User: The target is a PIN domain-containing protein from Cyanophyceae.

Target sequence: MADKIFIDTAAWIALLNSRDALHDKARLIMDNLMKQKHPLITTEFVLMEVADAISSPTVRSKTIDFIDNLLSLPILLIIPASQDLWKAGWQFYKQRPDKEWGLTESVL

Starting antibody Fv, numbered sequentially along each chain: VH: QVQLQESGGGLVQPRGSLKLSCAASGFDFDYYWMNWVRQAPGKGLEWVARINLKSLGYATYYADSVRDRFTISRDDSQSMLYLQMNNLKTEDTGIYYCVRDWLGYDDQYWGQGTTLTVSS VL: DIQLTQSPSSLAVSAGEKVTMNCKSSQNLLFILLEKDLLAWYRQKPGQSPKLLIYWASDRASGVPDRFTGSGSGTDFTLTISSVQAEDLAVYYCKQGNPRPTFGGGTKLEIK

Folding the sequences together gives this model.
């Protein structure tokens, strides 16, 4: 069983923002992953970060369409935001002070 | 080798019901979106319904012309796709194709179709 | 739903001629994640199931001869057959996907 690839905020922004230095590379990698049917995972928390990062009125409709495209991907599992998931991730975060992980990584 | 075999077509009276089946083999059925597409005699292609993967909650989508009358379903353990058709109308007459899909990539397959005739 | 309008509805050409047919969408078909248009072309020969020719607007499906070319973007798309052969007698359909796919009305190609 192939391991799922987690896609973080920076990776989504590289895909969405055509001016990102890694935009073309990220797009080619994503196309290849989809052709191979490689399992992908992200979270609603990550997608909220993407929306917050690219939320100006001039690009809002593109950001909305981008996130709507993600909701239709058959290989992408989007882990829902939930109070239970938040609480579990927060307890895990507090118990791992020796890690450099952020809160988003902890709720995985 | 990939195979899609539709069955269950036939002659039905208006307002009747019929259930179509599609047996899939030769691939991992549960990794694909599945669709029904129909074609009335001498007419073009019309998408009817789609059912998504288990990982996406088996979300279903229907053409407006069949909404509330048709139900698409799947059984991943048996590699079967179904279309329950209720309250049939004469305009539902046509060939019904079972279609494997993968986000519009070159990984599609069409069955040979099964014929439904709705007539008195 | 997204409407696809194909033109012409039919045409007849001699073998060896170039054929161009069009598909116009009521909405932009760009799939932003991949920066590709989610538009496909199918060929349906008489008495047969449809066969995929072009996907993502311009990518040729496996086994499809290179005389078939898809082009266009956004709302305007074209299928071109550079040198028509007798076996190309068929009806050609464009299709947009996700989540509610729709087909164009078709273009019937006849060979004189």
């Amino acid at each position: 069983m192939a391991d799922k690839i987690f896609i973080d905020t920076a990776a989504w922004i590289a895909l969405l923002n055509s001016r990102d230095a890694l935009h073309d590379k990220a797009r080619l990698i994503m196309d290849n992953l989809m052709k191979q049917k490689h399992p992908l995972i992200t979270t609603e928390f990550v997608l909220m970060e993407v929306a917050d990062a690219i939320s100006s009125p001039t690009v809002r409709s593109k950001t909305i369409d981008f996130i709507d495209n993600l909701l239709s991907l058959p290989i992408l599992l989007i882990i829902p935001a939930s109070q239970d998931l938040w609480k579990a991730g927060w307890q895990f975060y507090k118990q791992r002070p020796d890690k450099e992980w952020g809160l988003t990584e902890s709720v995985l | 080798q990939v195979q899609l075999q539709e069955s269950g077509g036939g002659l039905v009276q208006p307002r009747g019901s019929l259930k179509l089946s599609c047996a899939a083999s030769g691939f991992d059925f549960d990794y694909y979106w599945m669709n029904w597409v129909r074609q009335a005699p001498g007419k073009g292609l019309e998408w009817v319904a789609r059912i998504n993967l288990k990982s996406l909650g088996y979300a279903t989508y229907y053409a407006d012309s069949v909404r509330d009358r048709f139900t698409i379903s799947r059984d991943d353990s048996q590699s079967m796709l179904y279309l329950q058709m209720n309250n049939l109308k004469t305009e539902d007459t046509g060939i019904y194709y079972c279609v494997r899909d993968w986000l519009g990539y070159d990984d599609q397959y069409w069955g040979q179709g099964t014929t439904l005739t709705v007539s008195s | 739903d997204i409407q696809l309008t194909q033109s012409p509805s039919s045409l007849a050409v001699s073998a060896g001629e170039k054929v161009t047919m069009n598909c116009k969408s009521s909405q932009n078909l760009l799939f932003i994640l991949l920066e590709k248009d989610l538009l496909a072309w199918y060929r349906q020969k008489p008495g047969q199931s449809p066969k995929l020719l072009i996907y993502w607007a311009s990518d040729r499906a496996s086994g499809v001869p290179d005389r078939f070319t898809g082009s266009g973007s956004g709302t305007d798309f074209t299928l071109t057959i550079s040198s028509v052969q007798a076996e190309d007698l068929a009806v050609y359909y464009c299709k947009q996907g996700n989540p509610r796919p729709t087909f164009g009305g078709g273009t019937k190609l006849e060979i004189k």

Advisor: All structures and outcomes here come from computational prediction, not measurement, so real binding may differ.

User: What does heavy-chain W33F do in CDR-H1?

Advisor: It is predicted to improve binding, and becomes the working design. Both Trp33 and Phe33 rest against Pro74 in a target loop. The smaller ring may fit the proline more comfortably, though the contacts alone don't explain the gain.

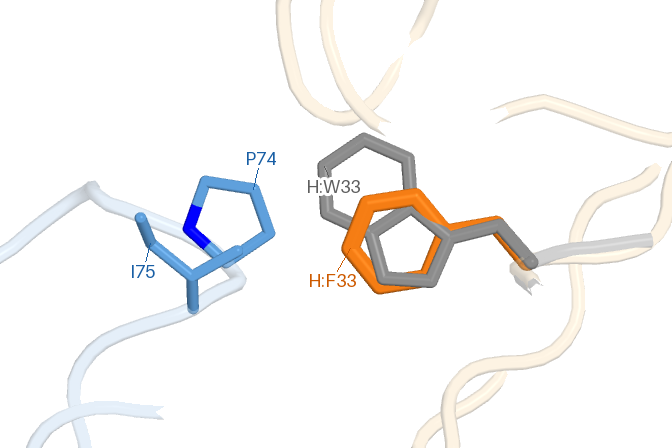
Heavy-chain W33F near target Pro74 and Ile75, with the old side chain gray, the new one orange and target residues blue. Throughout, dashed lines are the polar contacts of just the one model drawn; the text goes by what most predictions agree on, which may be fewer bonds.

User: And light-chain I32V, in CDR-L1?

Advisor: Predicted affinity is higher, so this mutation is kept too. In the working design, Ile32 packs against target Phe66. Val32 also reaches target Lys62 and Asp65, and its backbone hydrogen-bonds to Asn69. One carbon fewer may let the loop settle closer to that helix.

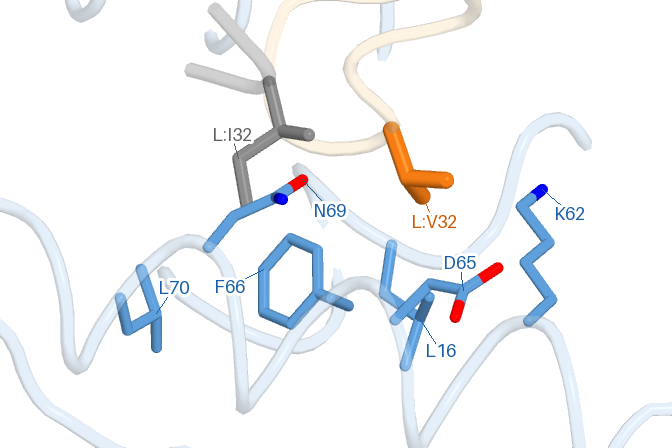
Light-chain I32V with target Lys62, Asp65, Phe66 and Asn69.

User: How does heavy-chain Y105R fare in CDR-H3?

Advisor: Computed binding goes down sharply, and the mutation is dropped. Tyr105 hydrogen-bonds to target Asp31 and lies against Met34 and Lys35. Arginine could in principle pair with that aspartate, but the complex can no longer be placed reliably, so its contacts are unknown.

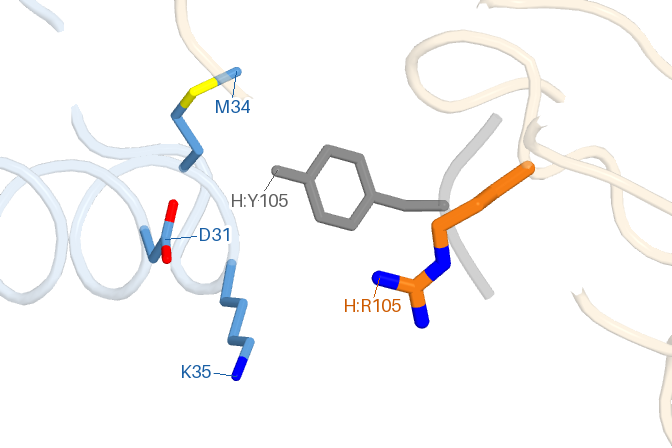
Heavy-chain Y105R with target Asp31, Met34 and Lys35.

User: What about light-chain L33M, in CDR-L1?

Advisor: This candidate is inferior by the score and is set aside. Leu33 sits among target Met30, Phe66, Asn69, Leu70 and Leu73, a mostly hydrophobic pocket. Methionine keeps the backbone hydrogen bond to Asn69 but trades Leu70 for Met34. Branched leucine probably fills the space better than a flexible, straight chain.

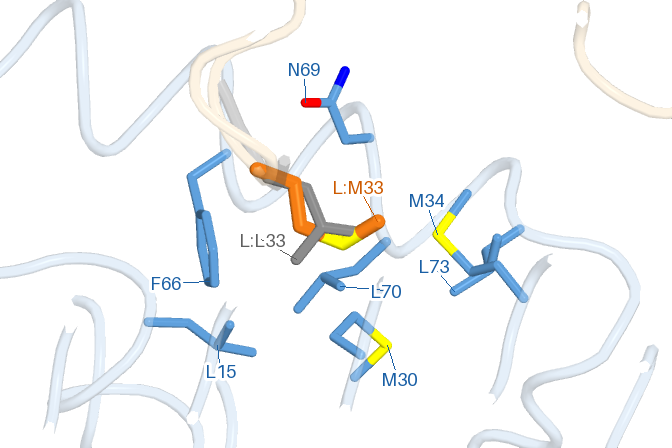
Light-chain L33M among target Met30, Met34, Phe66, Leu70 and Leu73.

User: What happens with heavy-chain Y105E?

Advisor: The predicted effect is strongly negative, so Tyr105 stays. Glutamate makes no lasting contact with the target, giving up the Asp31 hydrogen bond and the packing on Met34 and Lys35. It lacks tyrosine's broad ring, and Asp31 may repel it.

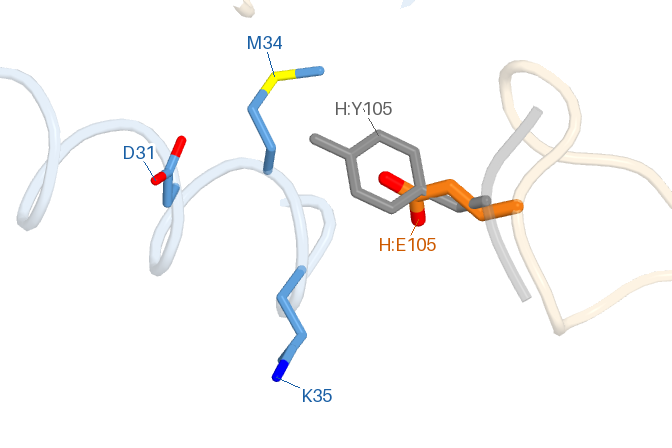
Heavy-chain Y105E with target Asp31, Met34 and Lys35.

User: Suppose heavy-chain F33W restores the tryptophan.

Advisor: That is predicted to impair binding, and Phe33 remains. Tryptophan still touches target Pro74, but heavy-chain Leu103 moves from that proline to target Met34. The larger ring may crowd its neighbour.

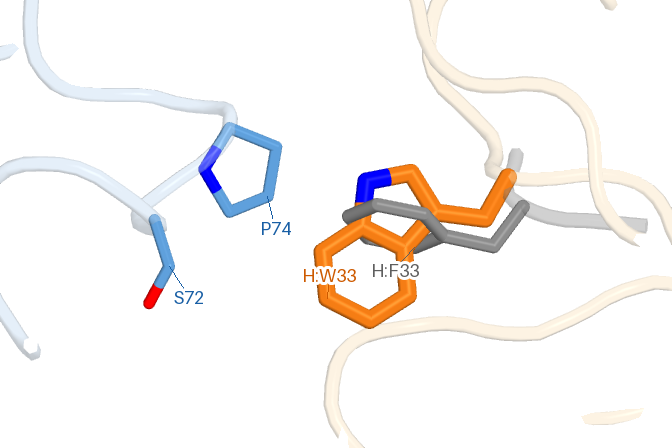
Heavy-chain F33W beside target Ser72 and Pro74.

User: What does heavy-chain S55Y do in CDR-H2?

Advisor: Predicted affinity is lower, so it is not kept. Ser55 only grazes target Pro74, whereas tyrosine packs against Pro39, Ile75 and Leu77 and hydrogen-bonds to the Ile75 backbone. However, heavy-chain Leu53 and Trp102 both leave Pro74. The new contacts apparently don't repay that rearrangement.

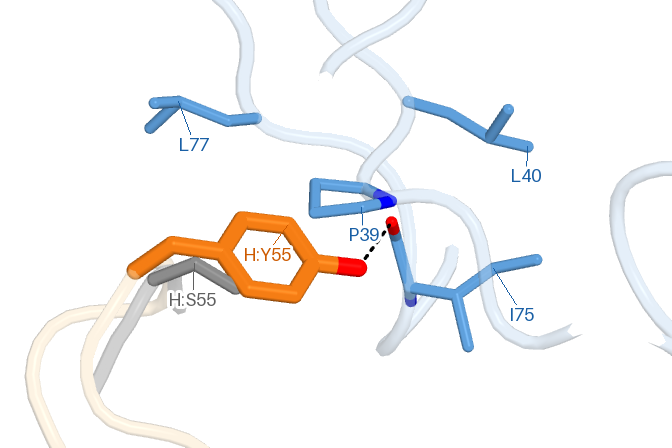
Heavy-chain S55Y with target Pro39, Ile75 and Leu77.

User: And light-chain F31V, in CDR-L1?

Advisor: Computed binding is about the same, and the working design keeps Phe31. Its ring lies against target Asn69, while valine only brushes Asn69 and Leu73. The antibody shifts: heavy-chain Leu53, Leu56 and Trp102 lose their packing on target Pro74, but Phe33 reaches target Ile75 and Asn52 hydrogen-bonds to the Pro74 backbone. These changes may offset one another.

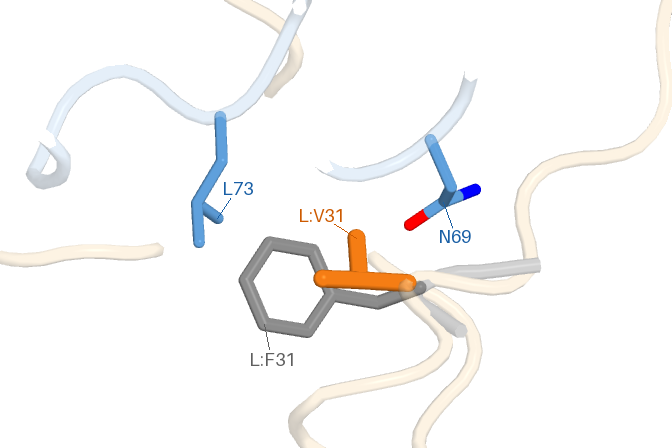
Light-chain F31V near target Asn69 and Leu73.

User: How about light-chain L33W?

Advisor: By the score it is far inferior, so Leu33 stays. Tryptophan reaches target Trp12, Leu15, Met34 and Leu40, but loses Phe66 and Asn69, and its backbone bonds to Arg27 instead. Heavy-chain packing on target Pro74 suffers too. The ring seems too large to enter without displacing the antibody.

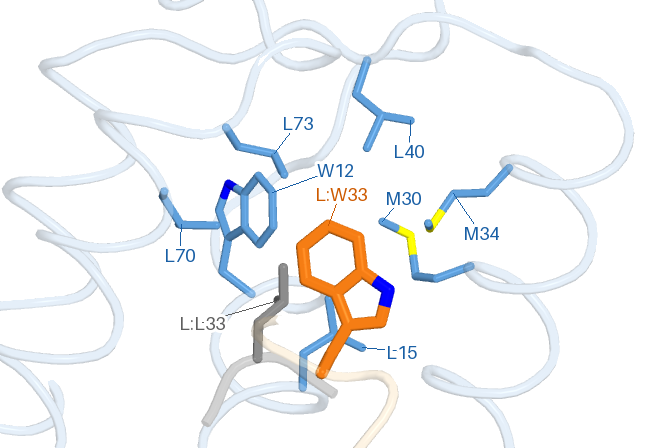
Light-chain L33W among target Trp12, Leu15, Met30, Met34 and Leu40.

User: What comes of heavy-chain L53F, in CDR-H2?

Advisor: Predicted affinity is much lower, and the candidate is discarded. Leu53 rests on target Pro74, but phenylalanine lands on Pro39. The antibody moves, taking heavy-chain Leu56 and Trp102 off Pro74 as well, which suggests little room for a bulky ring.

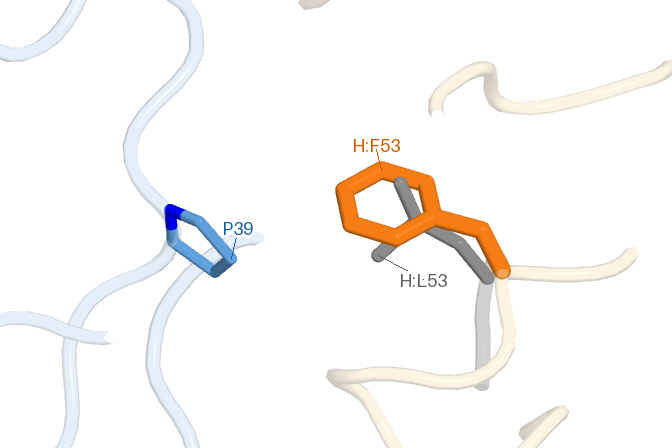
Heavy-chain L53F with target Pro39.

User: What about its neighbour, heavy-chain N52D?

Advisor: The predicted effect is positive, and Asp52 joins the working design. Neither asparagine nor aspartate holds a stable contact with the target, although heavy-chain Tyr105 gains packing against target Asp31. Any benefit is presumably indirect, and the contacts don't establish its cause.

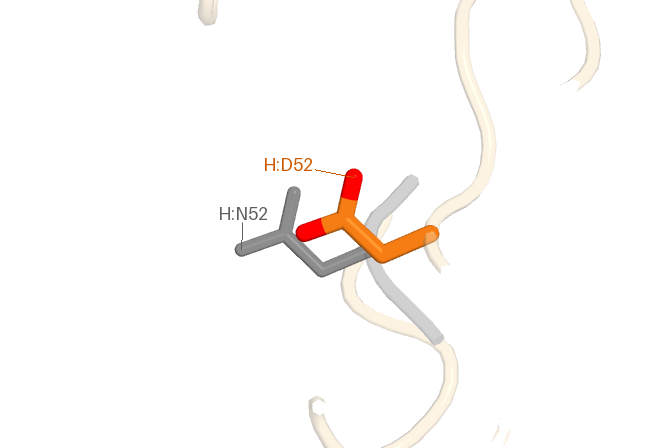
Heavy-chain N52D, with no target residue close enough to draw.

User: What if light-chain V32I brings back the isoleucine?

Advisor: Computed binding goes down, so Val32 is retained. Isoleucine touches target Lys62, Phe66 and Asn69 but loses Asp65, and the backbones of light-chain residues 32 and 33 both stop hydrogen-bonding to Asn69. The extra carbon again appears to hinder close approach.

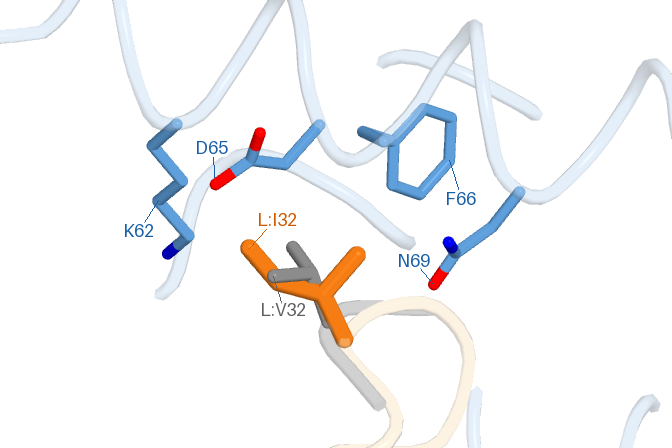
Light-chain V32I with target Lys62, Asp65, Phe66 and Asn69.

User: How does heavy-chain D106R do in CDR-H3?

Advisor: It is predicted to impair binding severely and is rejected. Asp106 makes only glancing contact with target Lys35, yet with arginine no dependable arrangement of the complex emerges. Reversing the charge near that lysine may be unfavorable, but there are no contacts to confirm it.

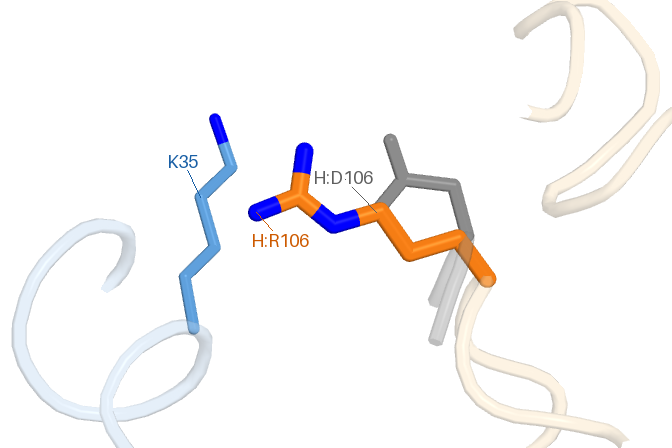
Heavy-chain D106R near target Lys35.

User: And heavy-chain Y105R, now that Asp52 is present?

Advisor: Predicted affinity is again far lower, so the tyrosine stays. Tyr105 now hydrogen-bonds to both the side chain and backbone of target Asp31 while packing against it, Met34 and Lys35. Arginine leaves the binding mode uncertain. With glutamate also unfavorable, this spot seems to need a polar-tipped ring more than a charge.

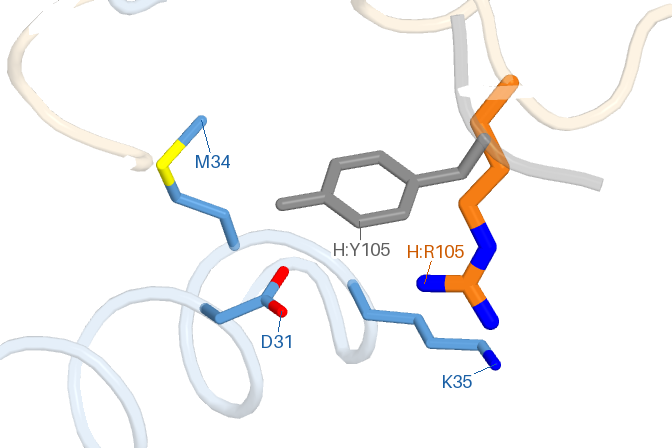
Heavy-chain Y105R with target Asp31, Met34 and Lys35, overlaid on the earlier pose.

User: What does heavy-chain L53P do?

Advisor: It is superior by the score and is carried forward. Proline keeps leucine's contact with target Pro74, while heavy-chain Ser55 gains packing on Pro74, Leu56 on target Ser72, and Leu103 on target Leu73. A compact, rigid residue may let CDR-H2 nestle in where phenylalanine was too bulky.

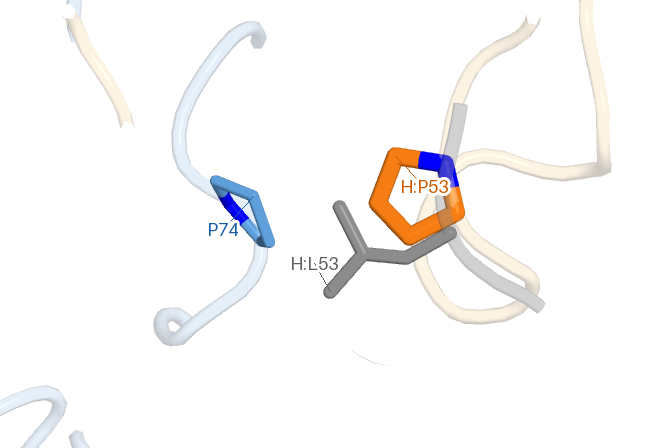
Heavy-chain L53P against target Pro74.

User: And light-chain E35D, in CDR-L1?

Advisor: Predicted binding is essentially unchanged, so Glu35 remains. Glutamate packs against target His23 and Arg27, hydrogen-bonding to the first and forming a salt bridge with the second. The shorter aspartate keeps only the His23 hydrogen bond, suggesting that the salt bridge adds little.

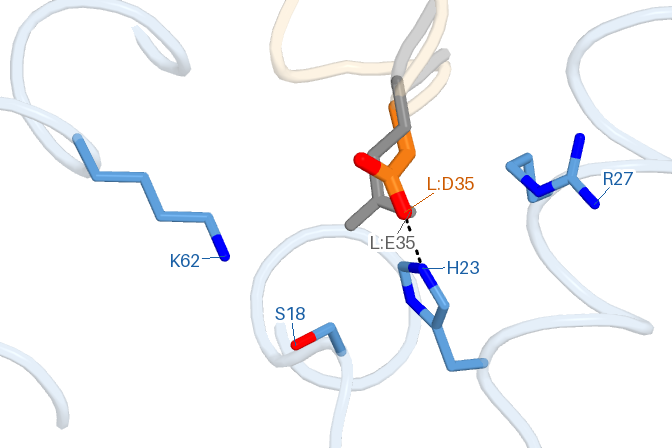
Light-chain E35D with target His23 and Arg27.

User: What about heavy-chain L56F, in CDR-H2?

Advisor: Computed binding goes down steeply, and Leu56 is kept. Leucine spans target Ser72 and Pro74, while phenylalanine lies on Pro74 and Ile75. Heavy-chain Phe33 and Pro53 come off Pro74, and heavy-chain Tyr32 loses its hydrogen bond to target Lys37. The ring probably pushes its neighbours aside.

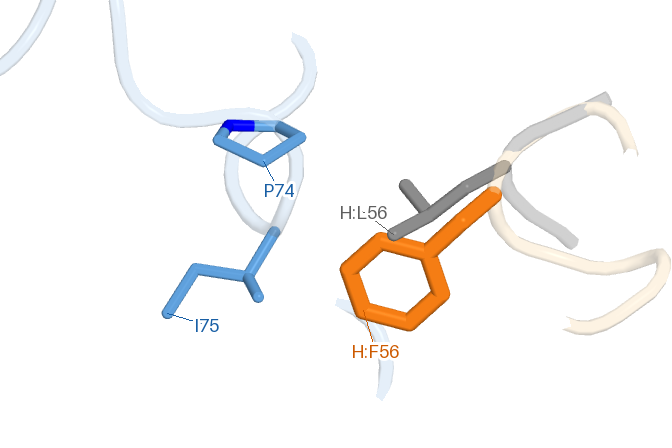
Heavy-chain L56F with target Pro74 and Ile75.

User: How does heavy-chain L103W fare in CDR-H3?

Advisor: The predicted effect is markedly negative, so it is not adopted. Leu103 packs against target Leu73 and Pro74, and tryptophan adds Met34 and Ile75. But heavy-chain Pro53 leaves Pro74, and heavy-chain Tyr105 loses its bond to the target's Asp31 backbone. The added bulk seems to disturb more than it contributes.

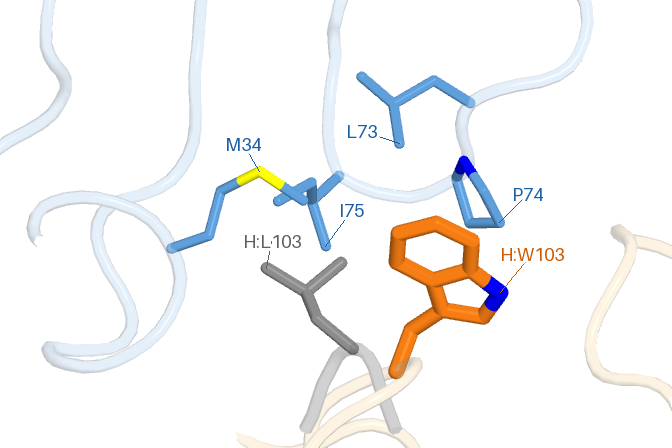
Heavy-chain L103W with target Met34, Leu73, Pro74 and Ile75.

User: Which design is best overall, and what does this target want?

Advisor: The best carries heavy-chain W33F/N52D/L53P and light-chain I32V. Its predicted affinity is far higher than the starting design's, and its interface is modelled with confidence.

Final sequence: VH: QVQLQESGGGLVQPRGSLKLSCAASGFDFDYYFMNWVRQAPGKGLEWVARIDPKSLGYATYYADSVRDRFTISRDDSQSMLYLQMNNLKTEDTGIYYCVRDWLGYDDQYWGQGTTLTVSS VL: DIQLTQSPSSLAVSAGEKVTMNCKSSQNLLFVLLEKDLLAWYRQKPGQSPKLLIYWASDRASGVPDRFTGSGSGTDFTLTISSVQAEDLAVYYCKQGNPRPTFGGGTKLEIK

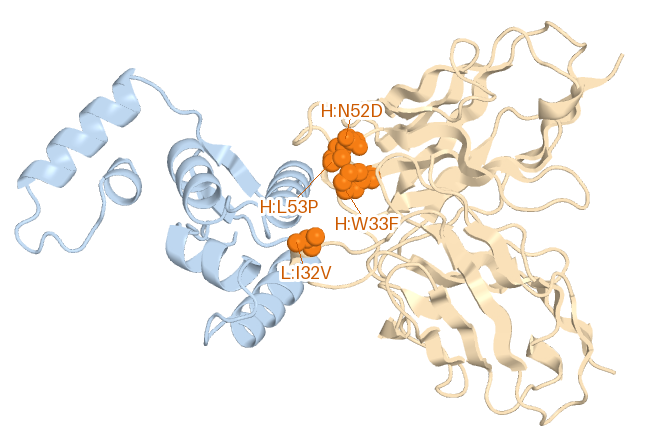
The final complex, with the target pale blue, the antibody pale orange and the mutated side chains as orange spheres.

The predictions favor a close fit around the target's Pro74 loop: heavy-chain Phe33, compact Pro53, small Ser55, and leucines at 56 and 103. Heavy-chain Asp52 is also favored, for unclear reasons.

Along the target helix bearing Asp31, Met34 and Lys35, they favor heavy-chain Tyr105 for its ring and hydrogen bonding. Heavy-chain Trp102 contacts target Met34, Lys37, Pro74 and Ile75, and salt bridges join heavy-chain Asp107 to target Lys37 and light-chain Lys36 to target Asp31, though these antibody positions are untested.

In the light chain, they favor small Val32 against the target's Phe66 helix and branched Leu33 in the hydrophobic pocket, both with backbone hydrogen bonds to target Asn69. Light-chain position 31 tolerates valine, and 35 takes either acid.

They disfavor arginine or glutamate at heavy-chain 105, arginine at heavy-chain 106, and bulkier aromatics at heavy-chain 33, 53, 55, 56 and 103 or light-chain 33, even when the larger ring touches more of the target.